Designing a minibinder against a Caldithrix DsbA family protein

The target is a DsbA family protein from Caldithrix sp.

Target sequence: MKKELIYIGDPMCSWCWGFSPVWQEIRKQFQDHLAFSVMVGGLRSGISEVLNEELKQYIRGHWTEVNQMTGQPFSFDFFNRDNFIYNTEPACRAIVTIRNLKPNLVFSYFESLHYSFYVENHDITTTAVLSSNGEKIGVANETFQPMFNSQKIIDETSSDFETVKKMGVFGFPSLVLKEGEKIIPVSRGYQTLDALSSRLKELLAPV

Starting binder: SEWAGIRRRAAAVLERLPEVTEMRRVGLEFLLEHAPSPALGRELVASLEQAEDADDFNDRRIAFVEKNPHYRELSL

All structures and outcomes here are computed rather than measured, so real binding may differ.

1. E22P + E33D + H34K alters the binder's second helix, where E22 rests on target P185, E33 forms a salt bridge with target R188, and H34 has no lasting contact. Is the change favourable? No, it is predicted to be unfavourable. D33 keeps the bridge and K34 stays free, but P22 leaves P185 and binder L31 loses target F170. Proline may distort the helix, though it is not tested alone.

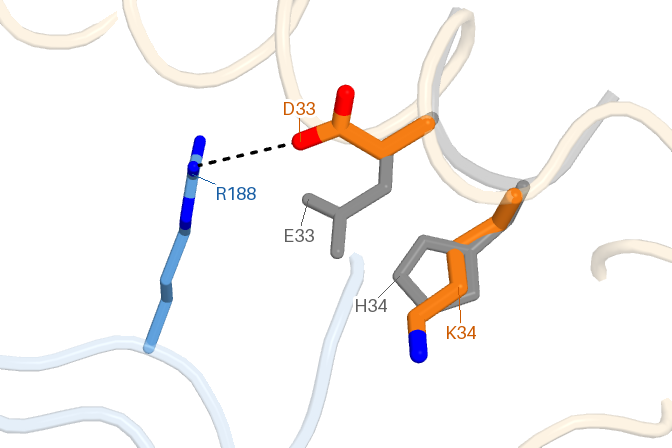
E33D and H34K near target R188, with old side chains gray, new ones orange and target residues blue. Each close-up shows one of several predicted models, with close polar atoms joined by dashes; the text goes by what most predictions agree on, which may be fewer bonds.

2. E29Q + S75L replaces a second-helix glutamate grazing target R188 and a tail serine lying against target C13 and L43. Is it worth synthesizing for tighter binding? Probably not; predicted binding looks unchanged. Q29 still grazes R188, while L75 trades C13 for target G171 and F172 and keeps the backbone hydrogen bond to target S14. Gains and losses elsewhere may cancel.

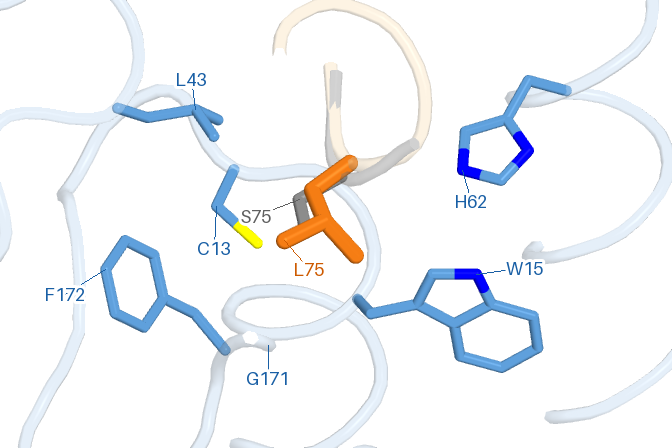
S75L among target C13, L43, G171 and F172.

3. A12R + S75F changes the same serine, plus a first-helix alanine away from the interface. Would it tighten or loosen the grip? Neither, the model suggests. R12 finds no partner, while F75 keeps the serine's contacts and adds target G171 and F172. There seems to be room for a ring here, with no evident reward.

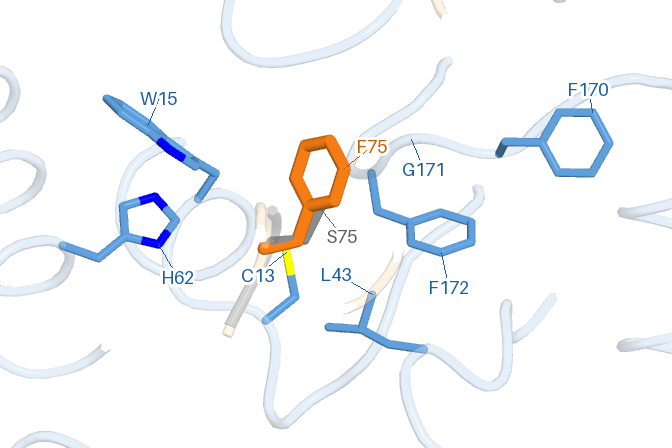
S75F beside target C13, L43, G171 and F172.

4. R24M + E73R replaces a second-helix arginine hydrogen-bonded to the backbone of target K166, and a fifth-helix glutamate resting on target L55 and Y58. Is it likely to strengthen binding? Yes, the predicted gain is large, and this candidate becomes the incumbent, the design to build on and beat. M24 has no stable contact, R73 keeps both neighbours, and binder D59 gains a salt bridge with K166. Removing a nearby positive charge may free that lysine to pair, though either substitution could contribute.

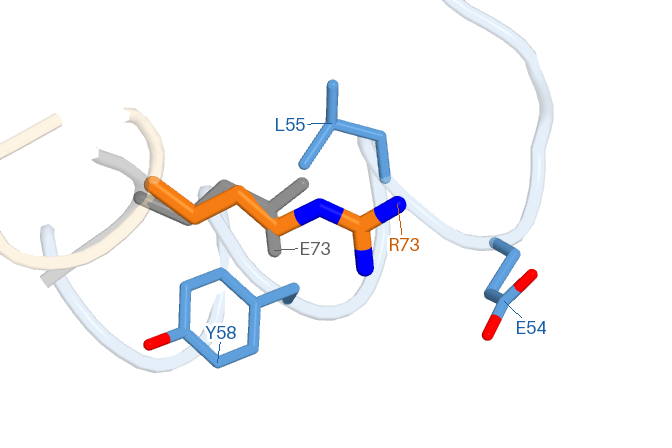
E73R next to target E54, L55 and Y58.

5. M24R swaps the incumbent's largely unengaged methionine back to arginine and leaves R73 in place. Before it goes on the order sheet, does it hurt binding? Yes, predicted binding suffers badly. The hydrogen bond to target K166's backbone returns, but binder D59 and I62 lose that lysine, and binder F30 loses target F170. In this background methionine is preferred, perhaps because the restored bond costs more than it supplies.

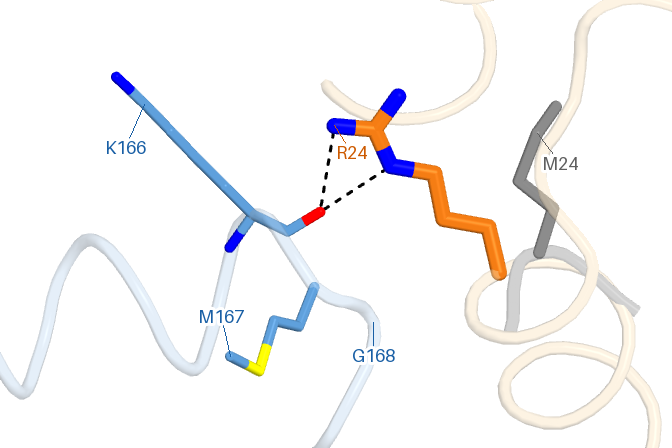
M24R beside target K166, M167 and G168.

6. E22M + E29D replaces the second-helix glutamates that lie on target P185 and brush target R188. Is this a favourable change? No, the prediction is strongly unfavourable. M22 still touches P185, and D29 even gains a salt bridge with R188. The contacts do not explain the drop.

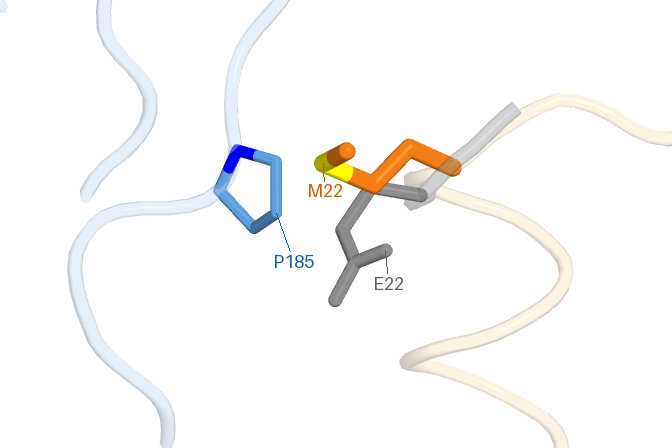
E22M against target P185.

7. M23L + V65A changes a second-helix methionine nestled among target M167, V176, I183 and P185, and a fourth-helix valine on target F170. Is it worth making? No, it is predicted to bind far worse. L23 gains target V169 but loses I183, while A65 still meets F170. Branched leucine may fit the pocket less well, and alanine offers the ring less surface; either could be responsible.

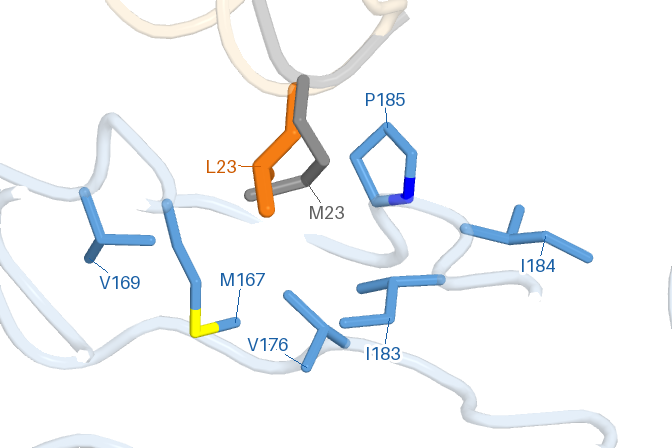
M23L among target M167, V169, V176, I183 and P185.

8. M23F alone puts a ring in that same hydrophobic pocket. Would it tighten the grip or loosen it? Loosen it considerably, by prediction. F23 keeps methionine's partners and adds target V169 and R188, but the salt bridges from binder E33 to R188 and binder D59 to target K166 disappear. A rigid ring probably shifts the surrounding interface where flexible methionine can adapt.

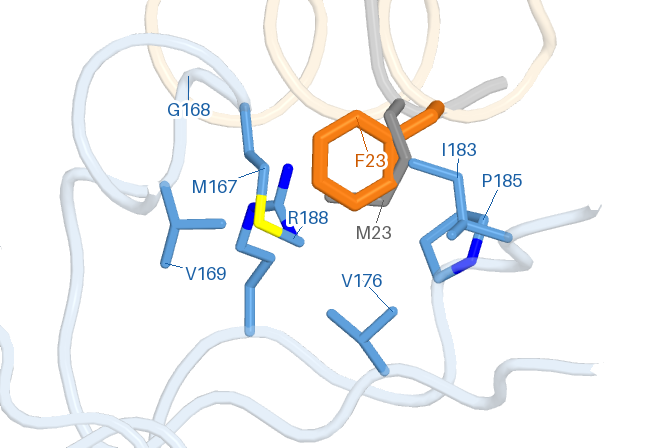
M23F among target M167, V169, V176, I183, P185 and R188.

9. I62W + R72V + L76G changes fourth-helix I62, which lies on target K165 and K166; fifth-helix R72, on target I47; and terminal L76, which sits among target L43, R44, I59 and Y86. Is it likely to strengthen binding? No, it is expected to weaken it greatly. The model cannot place this binder reliably, so new contacts are unknown. Removing the terminal side chain plausibly costs an anchor, but the other substitutions may matter too.

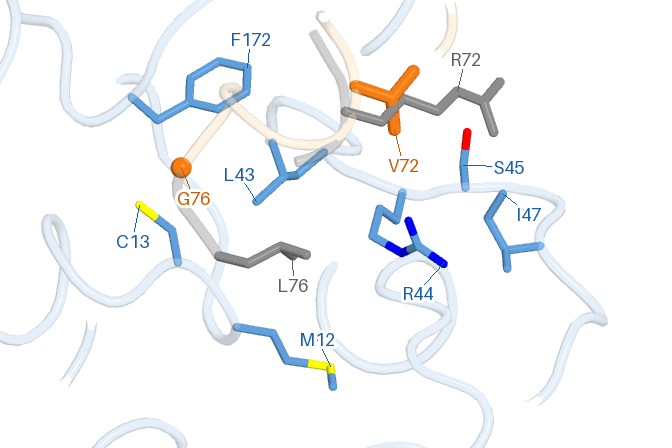
L76G and R72V, laid onto the earlier design's pose, near target L43, R44 and I47.

10. E22R reverses the charge of the binder residue lying on target P185. Would ordering it mean giving up binding? Yes, the computed loss is large. R22 still touches P185, but binder D59 loses its bridge to target K166. Every candidate so far that removes E22 fares worse, so its negative charge may help beside a face bearing target K166 and R188.

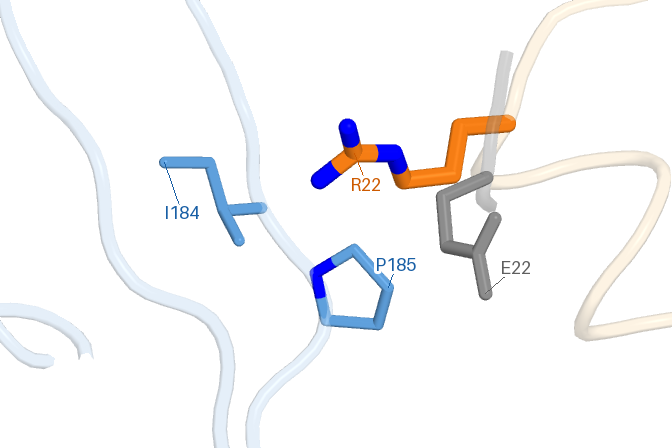
E22R near target I184 and P185.

11. R61Q replaces a fourth-helix arginine resting on target F170. Is that favourable for binding? Yes, it is predicted to be, and this candidate becomes the incumbent. Q61 stays on F170 and binder I62 joins it, while binder N58 and S75 gain hydrogen bonds to target K165 and S14. A shorter, neutral side chain may let the helix settle closer to this lysine-bearing surface.

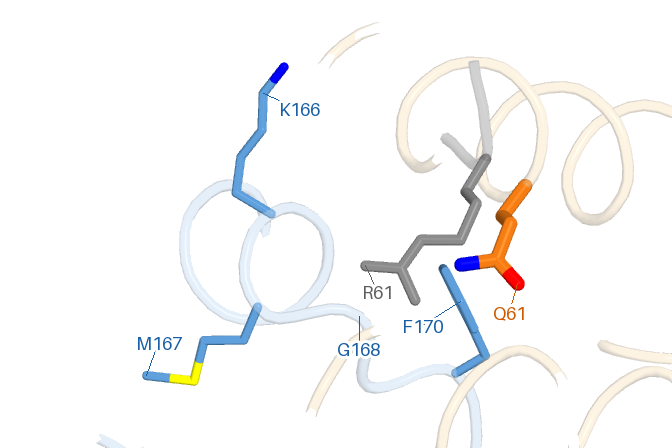
R61Q beside target K166, G168 and F170.

12. R72L + S75E + L76W remodels the binder's end, where R72 brushes target L43, R44 and I47, S75 hydrogen-bonds to target S14 and F172, and L76 sits by target I59 and Y86. Does it merit synthesis? Probably not; computed binding is about the same. L72 settles on R44 and I47, and W76 keeps I59 and Y86 while reaching target L51. E75 keeps a backbone bond to S14 but approaches target D10, so repulsion may offset the new packing.

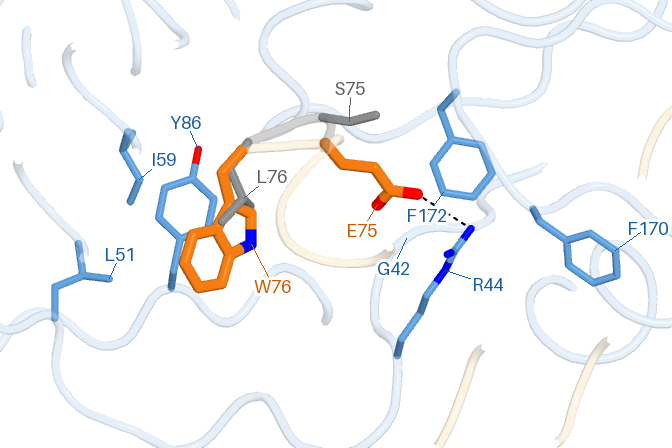
L76W and S75E among target R44, L51, I59, Y86 and F172.

13. M23N + M24S + V26D makes the second helix more polar, replacing pocket-filling M23, M24 at the edge of target K166 to G168, and V26 on target P185. Tighter grip or looser? Looser, the model predicts. N23 hydrogen-bonds to target I183's backbone but loses target M167 and V176. S24 only grazes M167, D26 bridges to target R188, and the bridge from binder D59 to K166 goes. The new polar bonds apparently cannot repay what is lost.

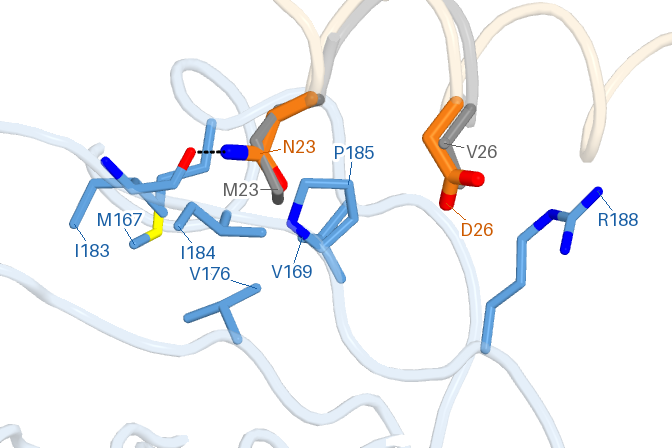
M23N and V26D near target M167, V176, I183, P185 and R188.

14. R7Y + R73E changes a first-helix arginine with no regular partner and the fifth-helix arginine on target L55 and Y58. Is stronger binding likely? No, the prediction is neutral. Y7 stays off the target and E73 keeps both neighbours. Position 73 may work through its carbon chain, which either charge supplies.

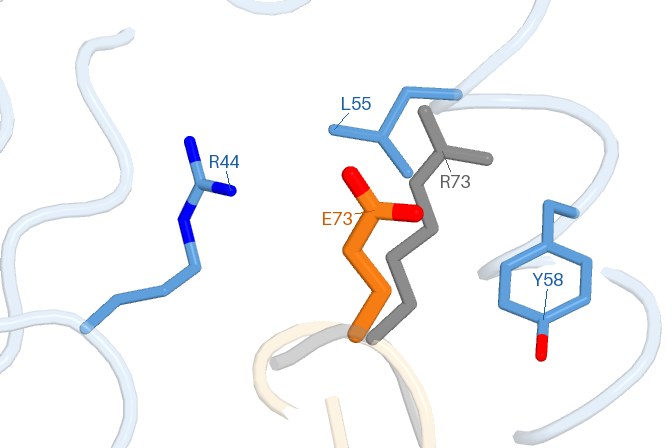
R73E beside target R44, L55 and Y58.

15. L31E puts a charge in place of a second-helix leucine touching target F170. Before ordering, should we expect it to hurt? Yes, modelled binding suffers. E31 still reaches F170, but binder E33 loses its bridge to target R188, and binder N58 loses its hydrogen bonds to target K165 and K166. A carboxylate is probably a poor neighbour for the aromatic ring.

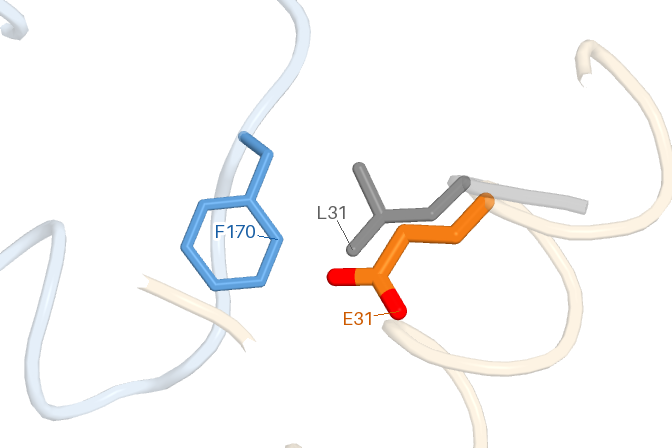
L31E against target F170.

16. M24R + L40A + R73E changes the methionine skimming target K166 to G168, a third-helix leucine off the interface, and the arginine on target L55 and Y58. Is the combination favourable? Yes, by prediction, and it becomes the incumbent. R24 hydrogen-bonds to K166's backbone, binder N58 and D59 lose their polar links to that lysine, A40 makes no lasting contact, and E73 keeps its neighbours. The contacts leave the gain unexplained. M24R fares badly in candidate 5, so its effect may depend on the other residues present.

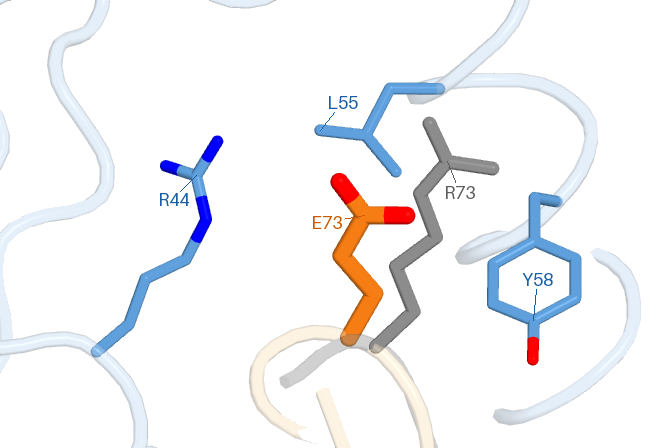
R73E near target R44, L55 and Y58.

17. S75L alone replaces the tail serine that touches target C13 and L43 and hydrogen-bonds to target S14 and F172. Is it worth synthesizing? Probably not; expected binding is unchanged. L75 keeps L43 and the backbone bonds to S14, and lies against target G171 and F172, but loses C13 and the hydrogen bond to F172. Added packing seems to balance those losses.

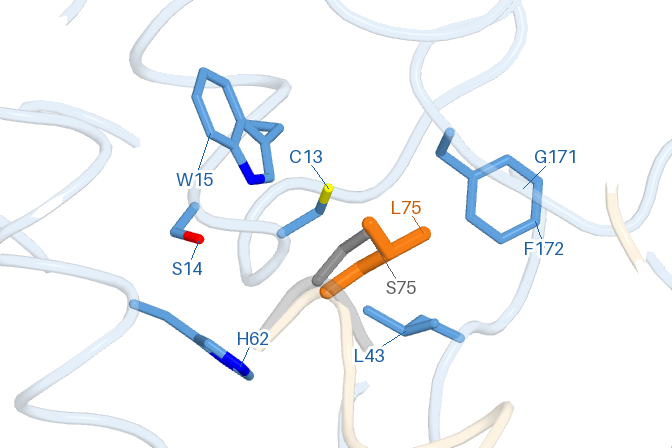
S75L among target C13, S14, L43, G171 and F172.

The best design overall is candidate 16, with a confidently modelled interface and predicted binding far better than the start. Since positions 24 and 73 return to their original residues, it differs only by L40A + R61Q, and only R61Q is tested alone.

Final binder: SEWAGIRRRAAAVLERLPEVTEMRRVGLEFLLEHAPSPAAGRELVASLEQAEDADDFNDRQIAFVEKNPHYRELSL

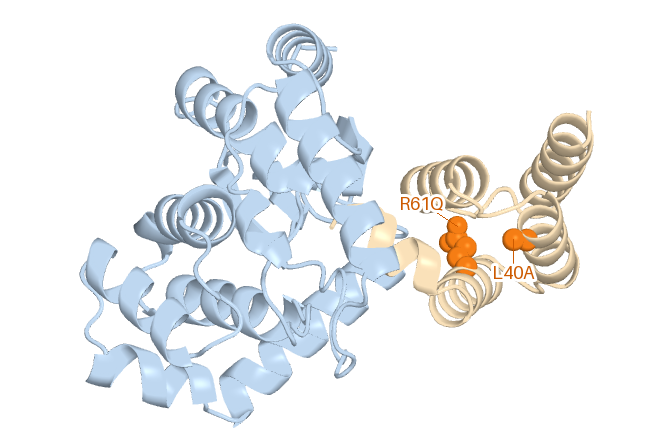
The final complex, with the target pale blue, the binder pale orange and side chains that differ from the start as orange spheres.

What does this target want? The predictions favor flexible methionine at binder position 23, in the pocket of target M167, V176, I183 and P185. Around target F170, they favor the binder's hydrophobic F30, L31, I62 and V65, with neutral glutamine at 61. They also favor keeping glutamate at 22. Binder E33 and E66 pair with target R188 and K165 in the best design, though their individual worth is untested.

At the binder's tail, the predictions favor a large hydrophobic residue at 76, near target I59 and Y86, and a backbone at 75 that can bond to target S14. The side chains at 73 and 75 appear tolerant, while the choice at 24 seems to depend on context.

The predictions argue against a ring at 23, arginine at 22 and glutamate at 31. Less certainly, since these come only in combinations, they discourage leucine or asparagine at 23, proline or methionine at 22, and glycine at 76. Throughout, they give little reason to chase an extra contact that disturbs its neighbours.